A patch of greasy helix beside a cluster of positive charges poses a double problem: a binder must cover the hydrocarbon while finding partners for the polar groups it buries. The site on CobE, a cobalamin biosynthesis protein from Pseudomonas, was of this kind, and the binder was a nanobody of 120 residues. All structures and outcomes here were computed, and none was tested by experiment.

Target sequence: MPDPVIIAGLGCRRGCTAAELHELLEKTLEQFALPLSALDGLASSTRKRGEAGLLQLAAGLGLPLDFYTAEQLMPYESQLSEGSEFVRELTGAASVAEASALAGAVERTGRSASLLCRKRRSTAATLAIARA

Starting nanobody: QVQLVETGGGLVQAGGSLRLSCAASGNISAIDRTGWFRQAPGKQRELVAAISSGGSTNYADSVKGRFTISRDNTKGSVYLQMNSLKPEDTAVYYCAAAVFIFEDDAELYWGRGTQVTVSS

Predicted starting complex, target first:
């Protein structure tokens, strides 16, 4: 039986600090009784490639960080949590956190993925966790 | 915080018309988009129409040509004119407003809903 692959997907506003991202991640993992060592990678949207906080988080954790285009995220829109789906329908904005976590888990494994942790928020960041 | 109140629902015969209103209060300047969702018994809530602060509109295919969403820029109220109503339009209609937290996420505020019943 292959070990599950666990991916944290992240969204953030411009200039979000690595400290805020790290705190959101730690709190969420603690709530779900997951160790940090359970994570296999981080994911986000290509629109966040320039966010220093996100890059610093990945480097500090020693985890790969993968970015996905809107086209790559689109297939996962049907798997969003209900609240994230209503946001998408009304605004056109996808939940980057949920969609990128799912995309990352599927890309790593070739298997279908599901959300372990639906979207959580801090002041400037969002986080979701997926498993495949 | 944003509060939304729907009015204008009721009972109408097929082929008739109703006009729904959504009044917003609170931090209304933060609203980016307002729309109408509906939920028929036993069905999932679905988007009916949306309007941006800039006036762009979007409609579900099932209501195109029959329903018109509009806004009063002065009051910030949003309206749904529903013409040529059919029994399948029977549902609770909810107003929803989106306030962006940042570019890739929004908080939604919902009204309590107003019943529209279309008799055959």

Numbering runs sequentially along each chain, not by an antibody scheme. In the starting model, the nanobody's framework covered the target's helical Phe86, Glu89 and Leu90, while its CDR3 loop reached the strands around Cys12 and Thr126 and the basic Arg47, Lys48, Lys119 and Arg121. Each trial edited the best nanobody so far, called the template.

The first trial put asparagine in place of Arg33 in CDR1 and phenylalanine in place of Leu108 in CDR3. The arginine had rested on the target's Leu90, the leucine on its Phe86 and Val87. Honestly, this mutant looked like a step backward in the prediction. It had no reliable pose, and the blame could not be divided between the edits.

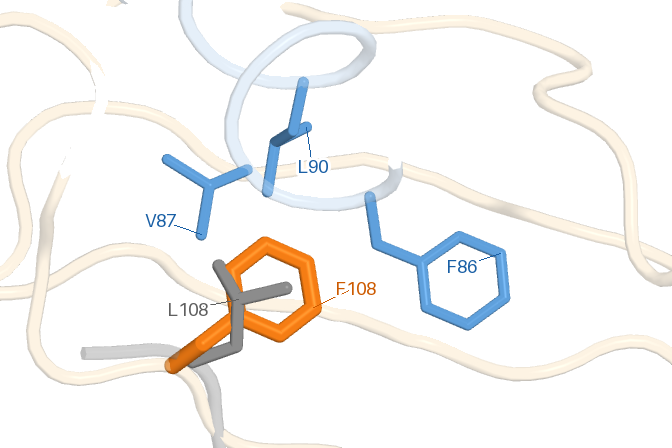
Phenylalanine in place of Leu108, overlaid on the template's pose near the target's Phe86, Val87 and Leu90, with the old side chain gray, the new one orange and target residues blue. Only one of the repeated predictions is pictured each time, with dashes for its possible hydrogen bonds; only those that persist from model to model count as bonds in the text.

Next came aspartate in place of Glu107, a CDR3 residue that formed a salt bridge with the target's Arg121. Once it was introduced, the predicted interaction persisted essentially unaltered, and the template stayed. Aspartate kept the bridge and also lay against the arginine, so a shorter acid apparently served equally well.

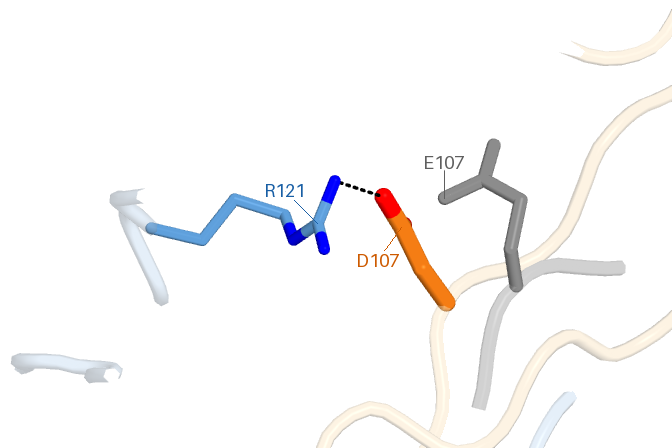
Aspartate in place of Glu107, beside the target's Arg121.

Proline in place of Arg33 changed the side chain lying on the target's Leu90. Predicted binding after this edit was sharply reduced. No dependable pose emerged. Proline restricts the backbone and lacks an amide hydrogen, either of which might have disturbed CDR1.

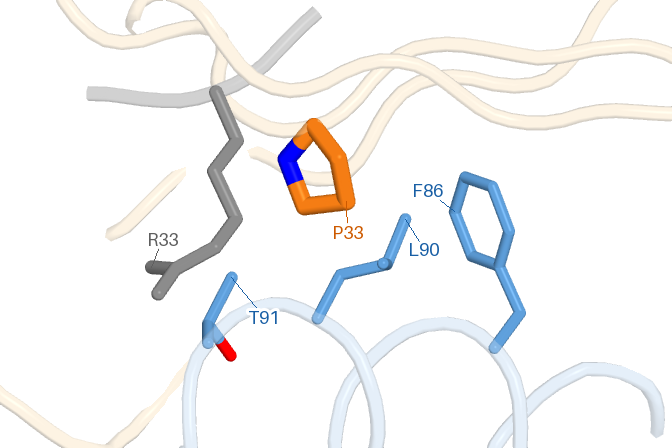
Proline in place of Arg33, near the target's Phe86, Leu90 and Thr91.

Serine was then tried in place of Asp104, which paired with the target's Lys48 and touched its Val96 from CDR3. Set against the template, this variant was a weaker predicted binder. Its placement was uncertain, and serine may have given up the charge pairing without offering anything in return.

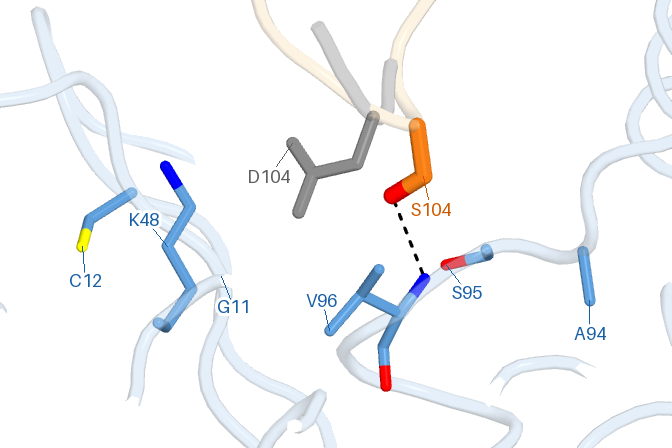
Serine in place of Asp104, with the target's Lys48, Ser95 and Val96.

The following trial combined leucine in place of Gly35 in CDR1 with asparagine in place of Ala106 in CDR3. The glycine had only grazed the target's Leu90, the alanine its Val87 and Thr91. The modelled mutant looked like a long step backward, with no settled pose. Both edits added bulk, so crowding was plausible at either position.

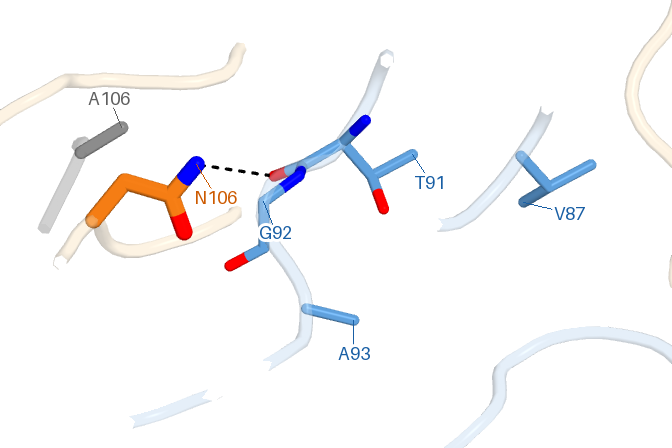
Asparagine in place of Ala106, near the target's Val87, Thr91 and Ala93.

Serine in place of Glu107 returned to the partner of the target's Arg121. With it introduced, the computed interaction weakened greatly, and the nanobody could not be placed with confidence. Since aspartate had been tolerated, the negative charge probably mattered more than side-chain length.

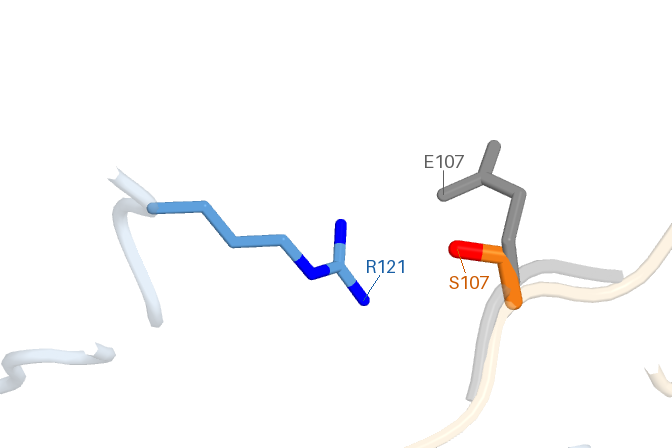
Serine in place of Glu107, overlaid on the template's pose beside the target's Arg121.

Two CDR1 edits came together: histidine in place of Arg33, which lay on the target's Leu90, and isoleucine in place of Thr34, which merely brushed it. Predicted binding improved, and the pair entered the template. His33 touched both Leu90 and Thr91 of the target, while Ile34 remained marginal. The nanobody's Leu47 and Ala50 also met Leu90, and its Phe100 reached the target's Ala93, although Glu107 lost its salt bridge and Asp105 its packing against the target's Lys119. Better coverage of the helix may explain the gain, but neither edit was tested alone.

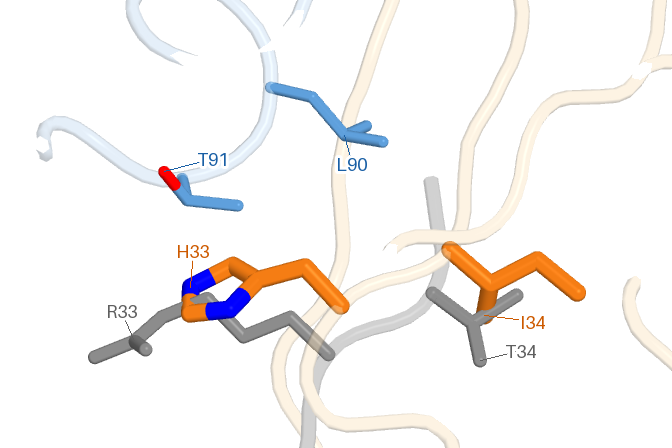
Histidine in place of Arg33 and isoleucine in place of Thr34, by the target's Leu90 and Thr91.

In CDR3, proline in place of Phe100 accompanied aspartate in place of Glu103. The ring had rested on the target's Thr91 and Ala93, and the glutamate had bridged to its Arg47 and Lys48. Against the template, the variant was a roughly equivalent predicted binder and was not kept. Neither new residue held a steady contact, and Asp105 shifted its packing from the target's Arg121 to Lys119. The lost contacts evidently cost little, for reasons left unclear.

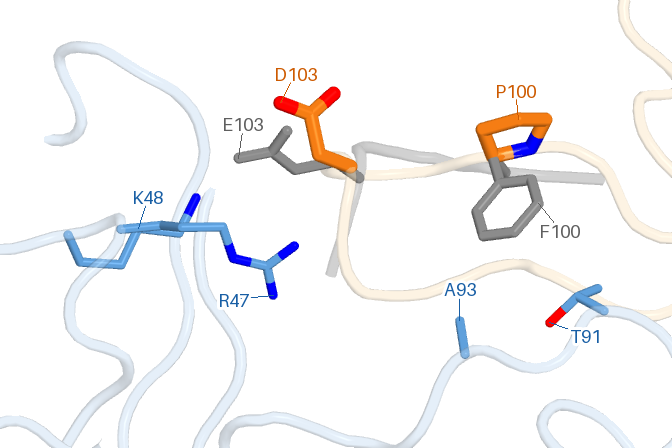
Proline in place of Phe100 and aspartate in place of Glu103, with the target's Arg47, Lys48, Thr91 and Ala93.

Glycine in place of Asp105 was paired with histidine in place of Leu108. The aspartate had formed salt bridges with the target's Lys119 and Arg121 and touched its Thr126, while the leucine covered its Phe86 and Val87. Honestly, the prediction looked like a major setback, and it gave no trustworthy pose. Losing the charge or putting a polar ring on a greasy patch could each have been responsible.

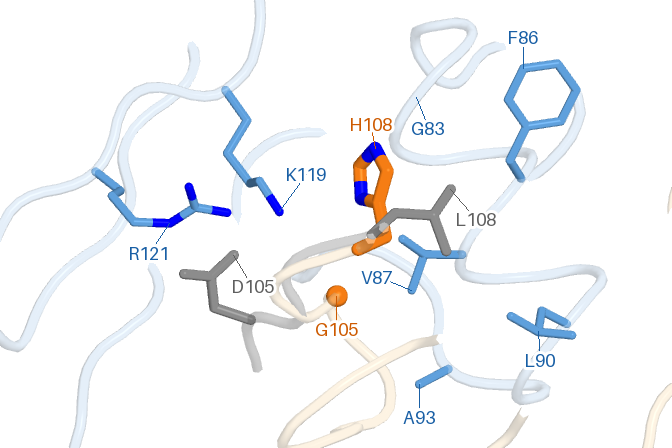
Glycine in place of Asp105 and histidine in place of Leu108, overlaid on the template's pose near the target's Phe86, Val87, Lys119 and Arg121.

Histidine in place of Phe102 altered the CDR3 ring that sat against the target's Cys12, Arg13 and Ala124 through Thr126. Once it was introduced, the predicted interaction strengthened greatly, and this became the template. His102 packed against the target's Gly11, Cys12, Arg13 and Ala125 and hydrogen-bonded to Thr126. The neighboring Ile101 gained contact with the target's Ala124 through Thr126, though Asp105 let go of Arg121 and Ala50 of Leu90. A smaller ring able to hydrogen-bond probably suited this partly polar recess better than pure hydrocarbon.

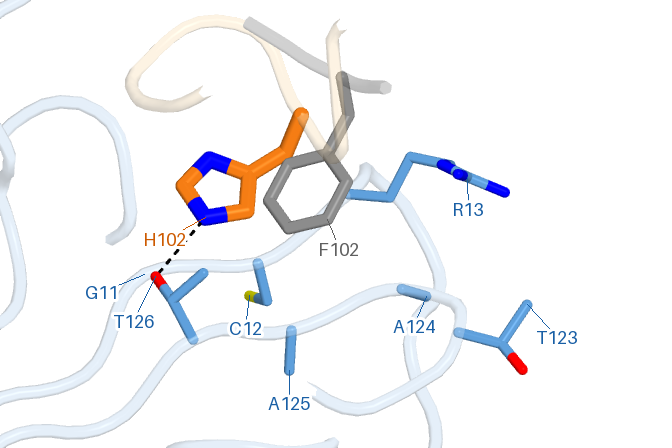
Histidine in place of Phe102, among the target's Gly11, Cys12, Arg13, Ala125 and Thr126.

Tyrosine was next put in place of Asp105, which now hydrogen-bonded to the target's Ser95, bridged to its Lys119 and touched its Thr126. Modelled binding after the edit fell steeply. Tyr105 lay against the target's Lys119 and Arg121 and hydrogen-bonded to the latter, but the salt bridge was gone and Ile101 lost several contacts. Despite a few gains elsewhere, a bulky neutral ring seemed a poor substitute for a compact acid.

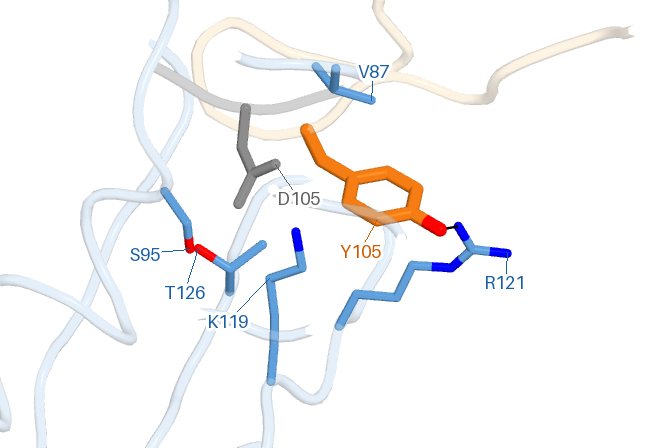
Tyrosine in place of Asp105, with the target's Ser95, Lys119, Arg121 and Thr126.

Methionine in place of Phe100 revisited the contact with the target's Thr91 and Ala93. The variant was predicted to bind about as well as the template, which was retained. Met100 touched only Thr91, and Asp104 lost its bridge to the target's Lys48. As with proline earlier, an aromatic ring appeared dispensable here.

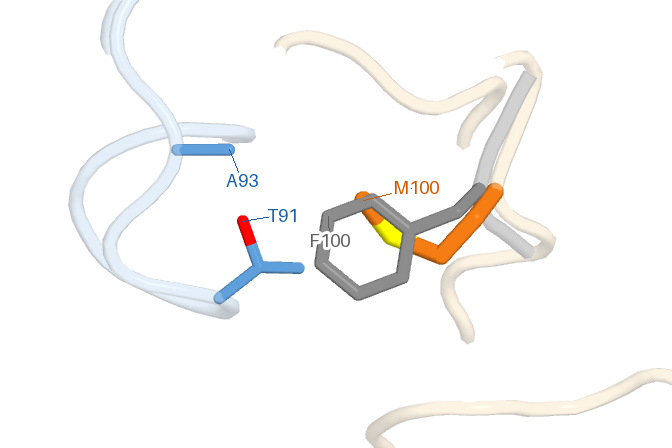
Methionine in place of Phe100, near the target's Thr91 and Ala93.

Glycine in place of Asp104 removed a side chain that paired with the target's Arg47 and Lys48 and touched its Val96. In the model this mutant looked like an improvement, and it was carried forward. Gly104 made a backbone-to-backbone hydrogen bond with Val96, and Asp105 gained one to the backbone of the target's Ala97. Glycine presumably let the loop bend or approach in a way that serine could not, repaying the lost salt bridges.

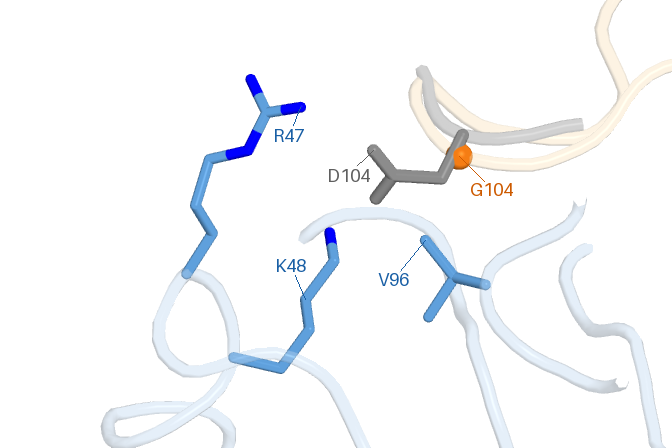
Glycine in place of Asp104, with the target's Arg47, Lys48 and Val96.

Threonine in place of Ile101 was combined with tyrosine in place of Asp105. The isoleucine had packed on the target's Arg121 and Ala124 through Thr126, with a backbone hydrogen bond to its Arg13. The aspartate had bonded to the target's Ser95, Val96, Ala97, Lys119 and Thr126. With both edits introduced, the predicted interaction weakened severely and no clear pose remained. Tyrosine had already fared badly alone, so little could be inferred about threonine.

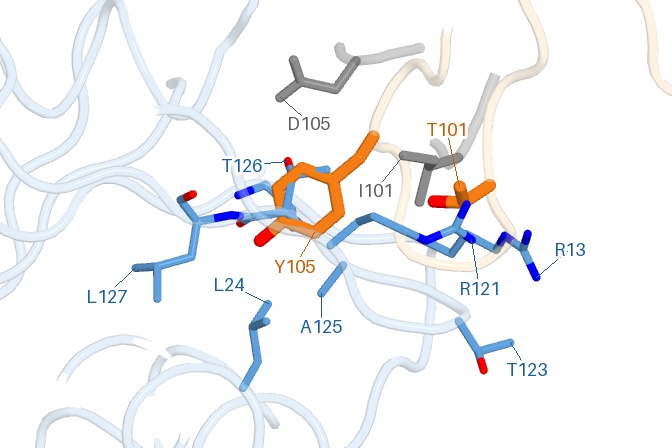
Threonine in place of Ile101 and tyrosine in place of Asp105, overlaid on the template's pose near the target's Arg13, Arg121, Ala125 and Thr126.

Leucine in place of Ile101 changed only the branching of the side chain that lay on the target's Arg121 and Ala124 through Thr126. Predicted binding was much reduced. The backbone hydrogen bond to the target's Arg13 survived, but all that packing vanished, suggesting that shape counted for more than greasiness alone.

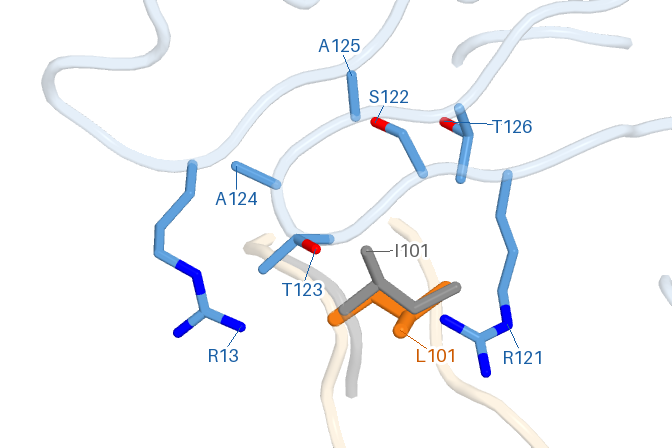
Leucine in place of Ile101, with the target's Arg13, Arg121 and Ala124 through Thr126.

Tyrosine in place of His33 enlarged the ring resting on the target's Leu90 and Thr91. Set against the template, the variant was a far weaker predicted binder, without a credible pose. The longer, stiff side chain may not have fitted against the helix.

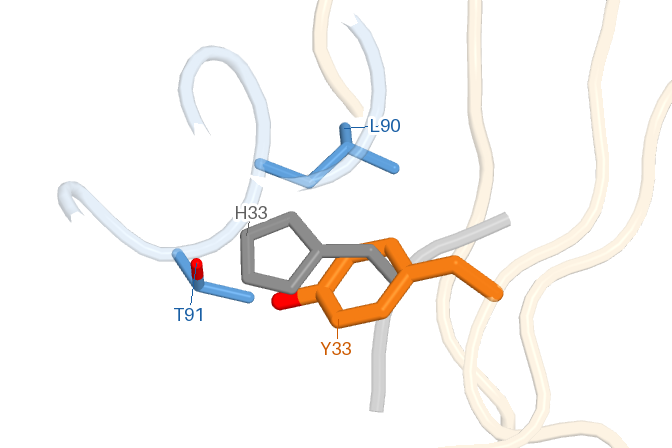
Tyrosine in place of His33, by the target's Leu90 and Thr91.

Alanine in place of Gly35 came with serine in place of Gly104. The first glycine had skimmed the target's Leu90, and the second had bonded to the backbone of its Val96. Honestly, the computed result looked like a large step backward. The pose was unresolved. Serine had been unfavorable at 104 before, but the alanine could also have contributed.

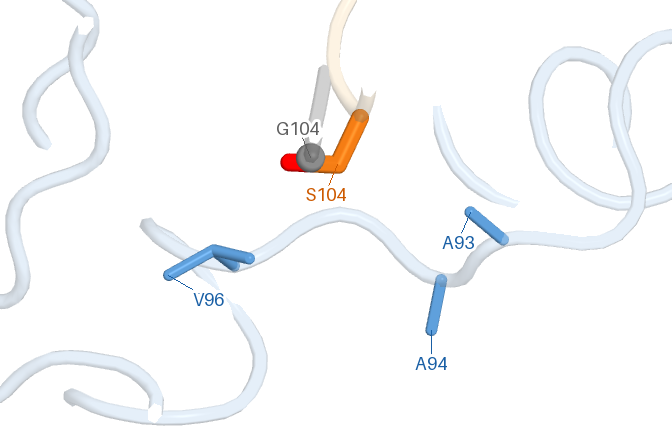
Serine in place of Gly104, near the target's Ala93, Ala94 and Val96.

The best design overall carried histidine in place of Arg33, isoleucine in place of Thr34, histidine in place of Phe102 and glycine in place of Asp104. It was predicted to bind far better than the starting nanobody, with a confidently modelled interface.

Final nanobody: QVQLVETGGGLVQAGGSLRLSCAASGNISAIDHIGWFRQAPGKQRELVAAISSGGSTNYADSVKGRFTISRDNTKGSVYLQMNSLKPEDTAVYYCAAAVFIHEGDAELYWGRGTQVTVSS

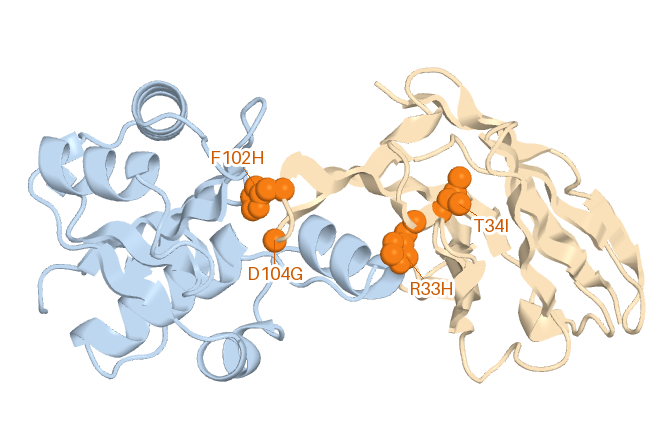
The whole final complex, with the target pale blue, the nanobody pale orange and the side chains that differ from the start as orange spheres.

Over the target's helix, from Phe86 to Thr91, the predictions favored close packing by the nanobody's Phe37, Arg45, Leu47, Ala50 and Trp110, which were never varied, together with Leu108 and His33, the latter adopted alongside Ile34. At the target's strands, they favored isoleucine at binder position 101 and histidine at 102, which in the final model hydrogen-bonded to both Thr126 and the Gly11 backbone. They favored glycine at 104 against the target's Val96, aspartate at 105 for its Lys119 and nearby hydrogen-bonding groups, and an acid at 107 facing its Arg121. Position 100 was forgiving, as was 103 in one paired trial.

The predictions disfavored proline or tyrosine at binder position 33, leucine at 101, serine at 104 or 107, and tyrosine at 105. Replacing Gly35, Ala106 or Leu108 also fared poorly, though only in combination with other edits. Overall, the modelled site favored snug shapes and well-placed hydrogen bonds, and rewarded negative charge only at particular positions.